Scientist: The target is a galectin from birds (Neognathae): MALRFEALYPEGICPGWSIVVKGETSSSSSMFEINLLCDPGDQIALHFNPRFSSSRIICNSFLDSQWGKEEVNTTFPFEAKEPFQVEIYSDQDYFHIFINENKVLQYKHRQKNLSSITKLQILNDIDISSVEITKRGLY

The starting binder is a nanobody, numbered sequentially along its chain: QLQLVESGGGLVQAGGSLRLSCTASGSIYDGGWFRQGPGKEREFVAVISRDGSSTYYVDSVKGRFTISRDNAKNTLYLQMNSLKSEDTAVYYCAAGSPSGDKLRYYWGKGTRVTVSS

In silico complex, binder last:
Amino acid sequence: MALRFEALYPEGICPGWSIVVKGETSSSSSMFEINLLCDPGDQIALHFNPRFSSSRIICNSFLDSQWGKEEVNTTFPFEAKEPFQVEIYSDQDYFHIFINENKVLQYKHRQKNLSSITKLQILNDIDISSVEITKRGLY
Amino acid sequence: QLQLVESGGGLVQAGGSLRLSCTASGSIYDGGWFRQGPGKEREFVAVISRDGSSTYYVDSVKGRFTISRDNAKNTLYLQMNSLKSEDTAVYYCAAGSPSGDKLRYYWGKGTRVTVSS
């Protein structure tokens, strides 16, 4: 597990924020993670884990010292060695995830204290070209 | 566009110390240090929050490296003590640049650190 990027935003990055990550991966056996973490205790509100070997996106949360039930998405619009964009937009009810500007999945909040979500981590097999965080507001 | 300029790299013997600086052309929100060793991908080293109250380090540097900032100078620092040969890398700073409702992250061009035995 290799931490590639970390951003600290103590004022909170949920709800009403959009996180855009641009990058690429080097092989068809790659996997990477985008994690949104809570204060305190390094709980994970959203674990977003594309796995190229199985062409599946795994989403989960790590709360109260345990992983929840995995949510598996089989729409996999990534290609190894091709640049991609992932956008994670949060509203009061869901994380909405767009890959290359197309909505791919949504993930209902399991962490209910949304203001506690203050850290972005990006891990493993991703070469990051940009990270941008935008206050969009709620619709 | 935010410009970040690193300085303070050089050749140092194992066990030695270096202090890296990263001067930004404008205000920075959070900031961090990253490194790319020979034949490796760039990896995280340390990050510091806007007011300096929160820091985080990769395990391999905990207790040896200290990140800090001087917001009046728009500058990030990395104090590197007890250097090891595996710390040899190009060190990059990165920082979030606030503009209106956006926080965009920029990278510096890097400064080389070589740790000799």

Where do they meet?

Colleague: The structures and binding outcomes are all computed, and none has been measured. Binder residues 101, 103 and 105 form backbone hydrogen bonds with the target strand V131–K135. Binder F34, F44, V47 and W107 cover parts of target L3–L8, while binder E41 forms a salt bridge with target R4.

Scientist: Binder K102 rests against target T134. How would binding shift with K102→T?

Colleague: It is predicted to strengthen, so the replacement is kept. Threonine hydrogen-bonds to T134, probably because its short side chain holds a hydroxyl at a suitable distance.

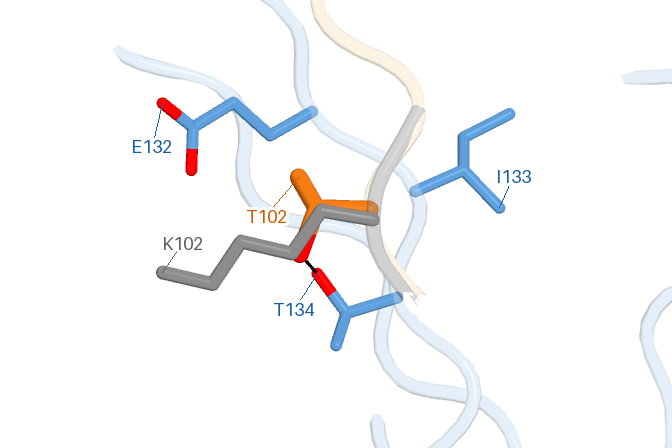
K102→T beside target E132, I133 and T134, with the old side chain gray, the new orange and the target blue. The close-ups each come from a single predicted structure, whose polar contacts are dashed; the discussion ignores those that don't recur across predictions.

Scientist: Binder I48 grazes target L8, and Y105 contacts target F5, A7, V131 and I133. Does I48→T with Y105→F outperform the best design so far?

Colleague: No, it is predicted to underperform badly. Phenylalanine keeps tyrosine's contacts, but binder T48 and S49 lose their hold on L8. Either that loosening or the missing tyrosine hydroxyl could be responsible.

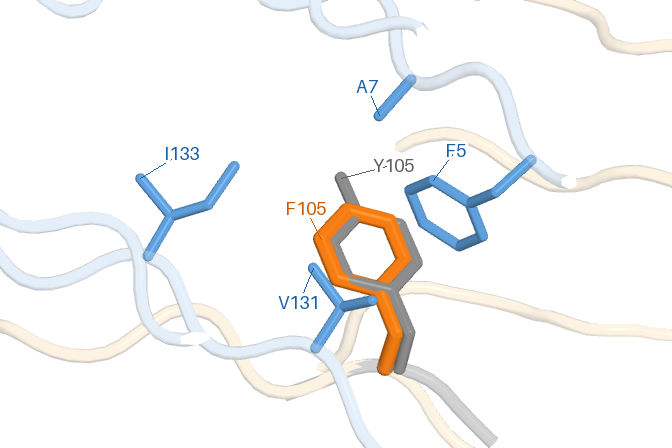
Y105→F beside target F5, A7, V131 and I133.

Scientist: Binder V47 touches target E6 and L8, and L103 meets target Y9. True or false: V47→I with L103→S would cost binding.

Colleague: True, the predicted loss is large. Isoleucine adds target A7, while serine hydrogen-bonds to Y9. Crowding at 47 or lost hydrophobic packing at 103 might explain it.

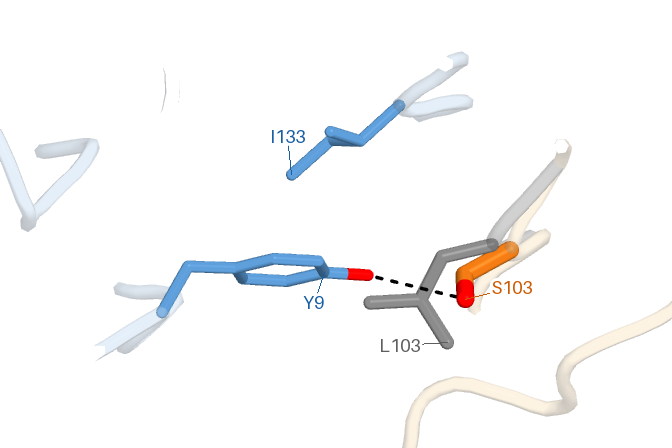
L103→S beside target Y9 and I133.

Scientist: Binder T102 hydrogen-bonds to target T134. How would T102→Q change the interaction?

Colleague: It is expected to weaken it. The longer glutamine bonds to target E132 instead, suggesting T134 is the more useful partner.

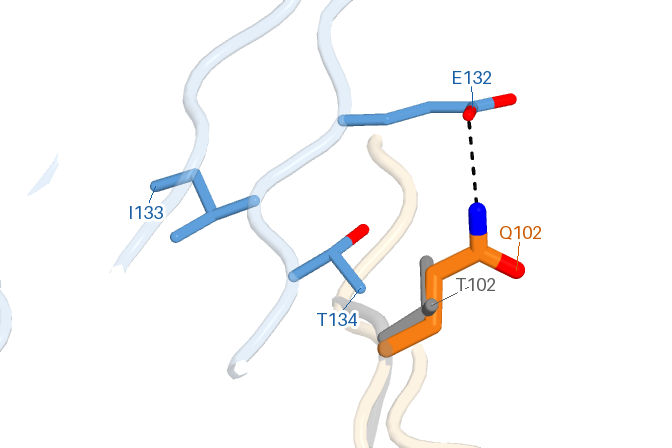
T102→Q beside target E132, I133 and T134.

Scientist: Binder D30 touches target L8 and bonds to its backbone, as D101 does with target K135. Should I worry about D30→S with D101→N?

Colleague: Yes, predicted binding worsens greatly. Both hydrogen bonds survive, but the packing disappears. Removing the negative charges may also matter, and the replacements' effects cannot be separated.

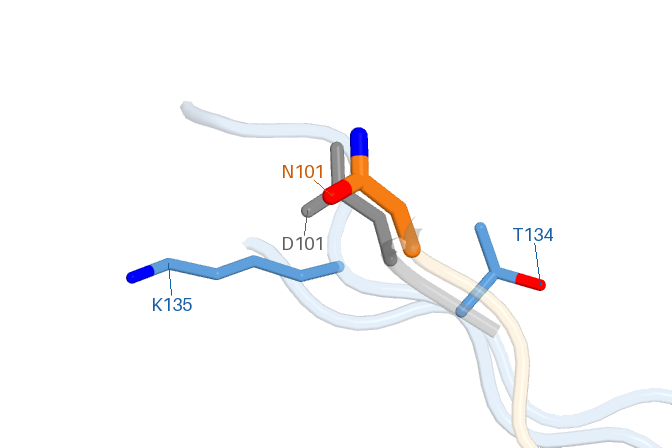
D101→N beside target T134 and K135.

Scientist: Binder P98 and S99 make no lasting target contact. How would binding shift with P98→W and S99→R?

Colleague: It is predicted to strengthen, and both carry forward. Tryptophan lies against target Y9 and W17, while binder L103 releases Y9 and R99 finds no stable partner. The aromatic packing is a plausible cause, though this trial doesn't isolate it.

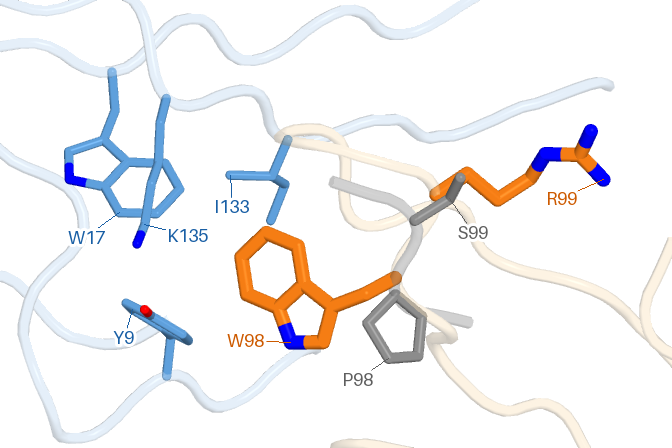
P98→W and S99→R with target Y9, W17, I133 and K135.

Scientist: Binder S54 brushes target L8, and Y105 covers the hydrophobic patch around target F5. Does S54→I with Y105→G outperform the best design so far?

Colleague: No, predicted binding is far poorer, and no reliable bound arrangement emerges. Glycine may leave the patch bare and make the paired backbone too flexible.

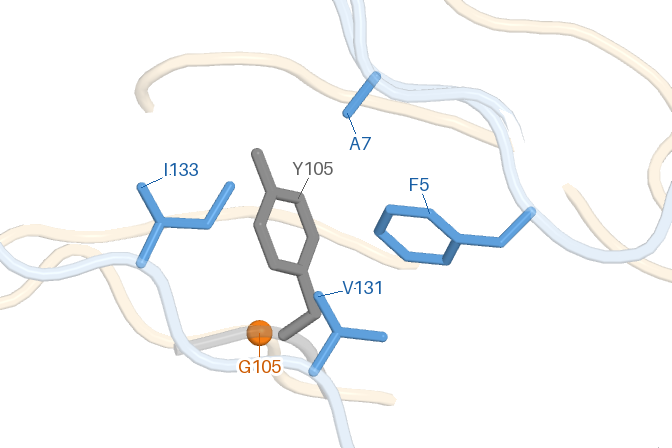
Y105→G with target F5, A7, V131 and I133.

Scientist: Binder W98 contacts target Y9 and W17, and Y105 covers that same patch. True or false: W98→I with Y105→W would cost binding.

Colleague: True, a great deal in the prediction. The complex is too uncertain to assign contacts. Isoleucine may cover too little, or tryptophan may be too bulky at 105.

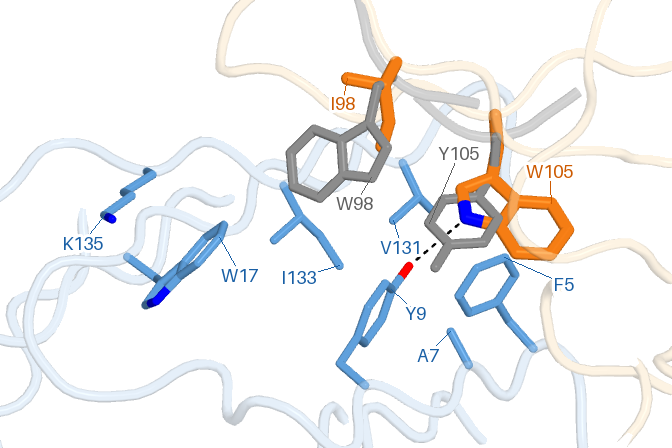
W98→I and Y105→W with target F5, Y9, W17 and I133.

Scientist: Binder S54 skims target L8, while S97 has no regular partner. How would S54→I with S97→R change the interaction?

Colleague: Predicted binding hardly changes, so neither is kept. Isoleucine meets target L8 and P10, arginine stays unengaged, and binder L103 regains target Y9, all without evident benefit. This points to Y105→G as the likelier problem when S54→I accompanies it.

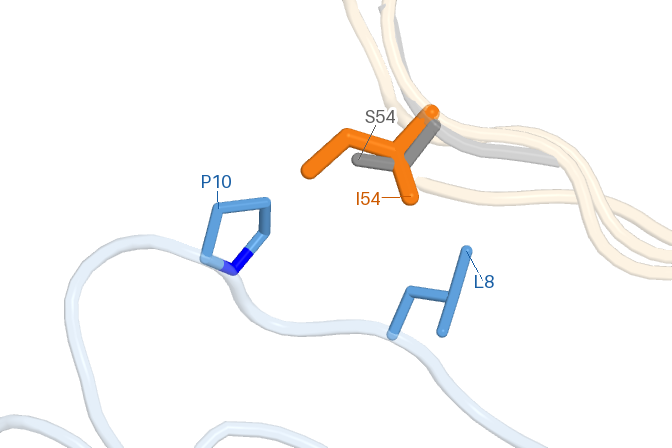
S54→I beside target L8 and P10.

Scientist: Binder D30 hydrogen-bonds to the backbone of target L8. I'm worried D30→K might wreck binding. Should I be?

Colleague: Yes, predicted binding falls sharply, and the binder cannot be placed reliably. Lysine is longer, positive and unable to accept a hydrogen bond, so it probably cannot fill aspartate's role.

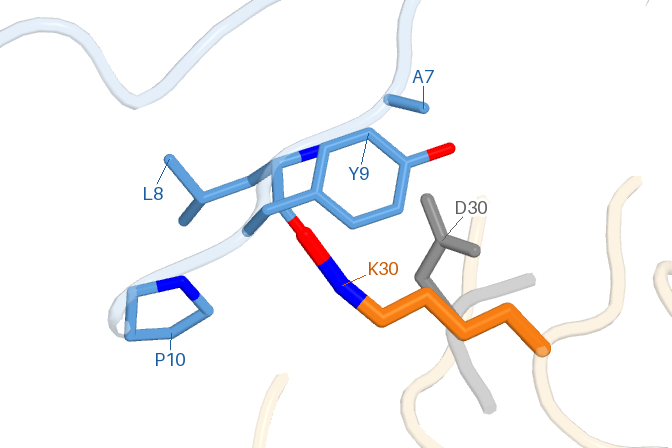
D30→K with target A7, L8, Y9 and P10.

Scientist: Binder Y56 leans on target L8, and L103 pairs with the backbone of target I133. How would binding shift with Y56→D and L103→Y?

Colleague: It is expected to weaken greatly. Aspartate forms a salt bridge with target K119 but approaches negative E6, and tyrosine contacts target Y9 and I133. Binder D30 and T102 lose their hydrogen bonds, and W98 loses Y9. Perhaps the larger ring displaces its neighbours, though either replacement could contribute.

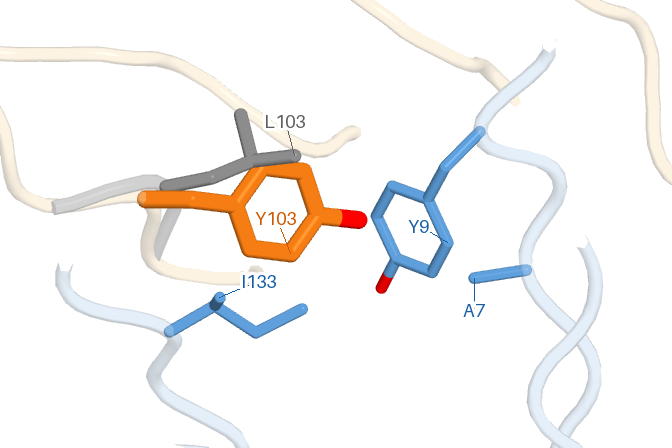
L103→Y beside target A7, Y9 and I133.

Scientist: Binder D30 bonds to target L8, and Y105 to target V131. Does D30→F with Y105→P outperform the best design so far?

Colleague: No, it is predicted to fare far worse, with no trustworthy complex. Both bonds are probably lost, since phenylalanine lacks aspartate's acceptor oxygens and proline lacks the backbone NH used in strand pairing.

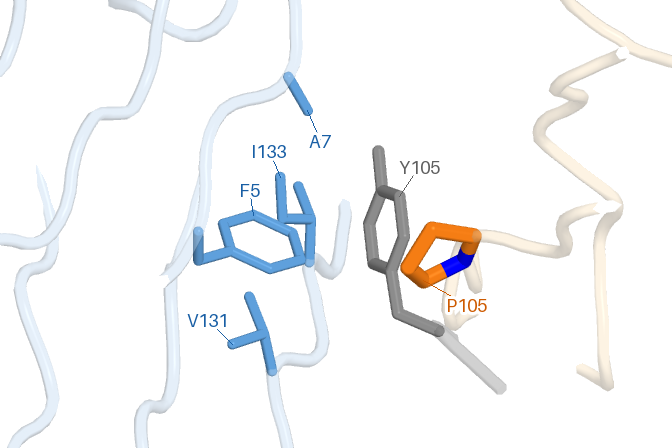
Y105→P with target F5, A7, V131 and I133.

Scientist: Binder R104 forms a salt bridge with target E132. True or false: R104→N would cost binding.

Colleague: True, computed binding drops. Asparagine still hydrogen-bonds to E132, but a neutral amide apparently cannot replace the charge attraction.

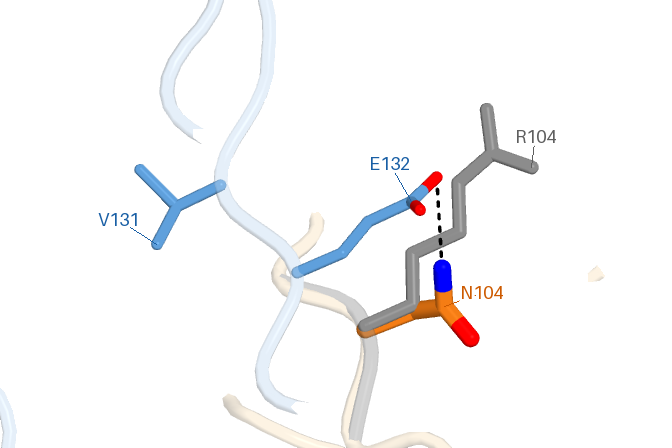
R104→N beside target V131 and E132.

Scientist: Binder S49 lightly contacts target L8 and P10. How would S49→Y change the interaction?

Colleague: It is predicted to weaken it severely. Tyrosine presses against L8, but binder Y29 and D30 lose hydrogen bonds to target E11 and L8, and binder V47 leaves target E6. The ring probably wedges the surfaces apart.

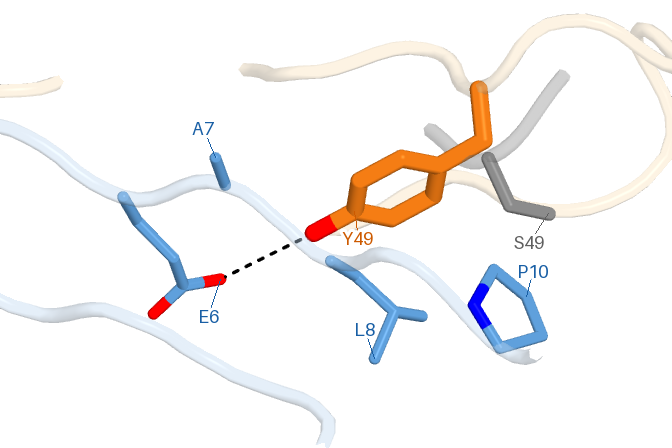
S49→Y beside target E6, A7, L8 and P10.

Scientist: Binder S54 just reaches target L8, and Y56 rests on it. Should I worry about S54→R with Y56→D?

Colleague: No, predicted binding improves, and both are kept. Arginine lies along target L8 and P10, forms a salt bridge with D39 and hydrogen-bonds to T118. Aspartate touches target E6 and pairs with K119. These attractions seem to outweigh having arginine near target K119 and aspartate near target E6 and D42. Neither replacement earns sole credit, but L103→Y now looks the likelier culprit in the earlier Y56→D trial.

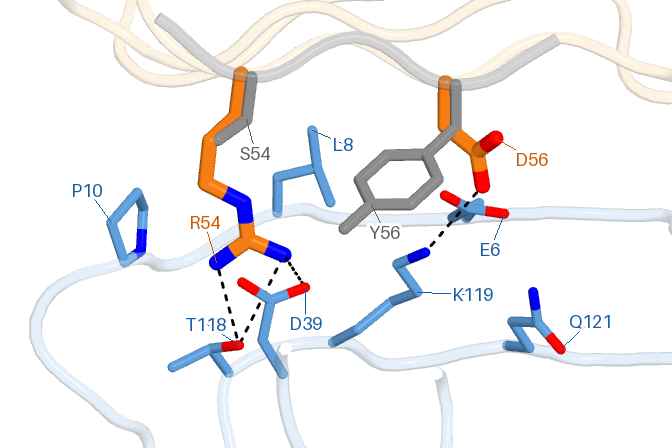
S54→R and Y56→D beside target E6, L8, P10, D39, T118 and K119.

Scientist: Binder Y105 spans target F5, A7, V131 and I133. Does Y105→L outperform the best design so far?

Colleague: No, it is predicted to underperform. Leucine keeps F5 and V131, including the backbone bond, but misses A7 and I133, probably because it is smaller. Binder R54 also trades target P10 and T118 for P40.

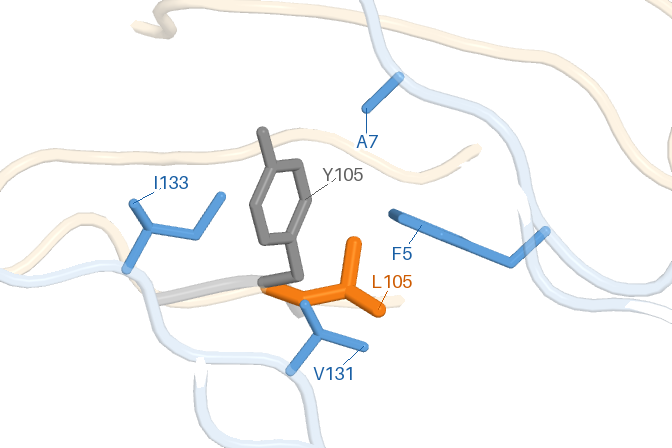
Y105→L beside target F5, A7, V131 and I133.

Scientist: Which design is best overall?

Colleague: The one carrying S54→R, Y56→D, P98→W, S99→R and K102→T, with a confidently modelled interface and far better predicted binding than the start: QLQLVESGGGLVQAGGSLRLSCTASGSIYDGGWFRQGPGKEREFVAVISRDGSRTDYVDSVKGRFTISRDNAKNTLYLQMNSLKSEDTAVYYCAAGSWRGDTLRYYWGKGTRVTVSS

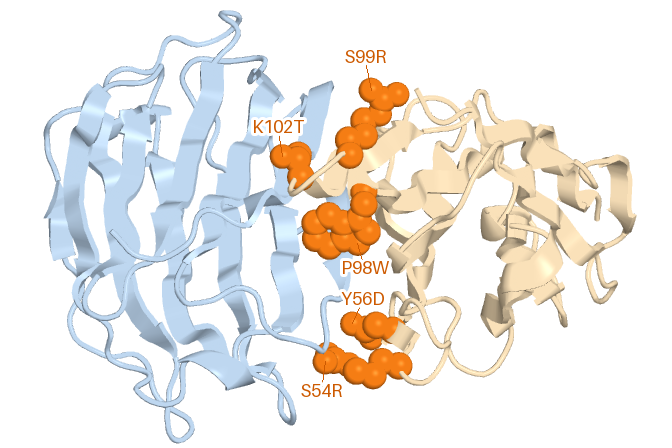
The final complex, with the target pale blue, the binder pale orange and the changed side chains as orange spheres.

Scientist: What does this target want from a binder?

Colleague: The predictions favor backbone pairing with target V131–K135, supported by binder threonine at 102, leucine at 103, a positive arginine at 104 and tyrosine across the hydrophobic patch at 105. They favor aspartate at 30 for the backbone of target L8, and a small residue at 49. Tryptophan at 98 over target Y9 and W17 is favored alongside binder R99, as is the binder pair R54 and D56 facing target D39 and K119.

They disfavor bulk at 49, lysine at 30, longer side chains at 102, asparagine at 104 and leucine at 105. Other replacements at 103 and 105 also look risky, although that evidence comes only from paired changes.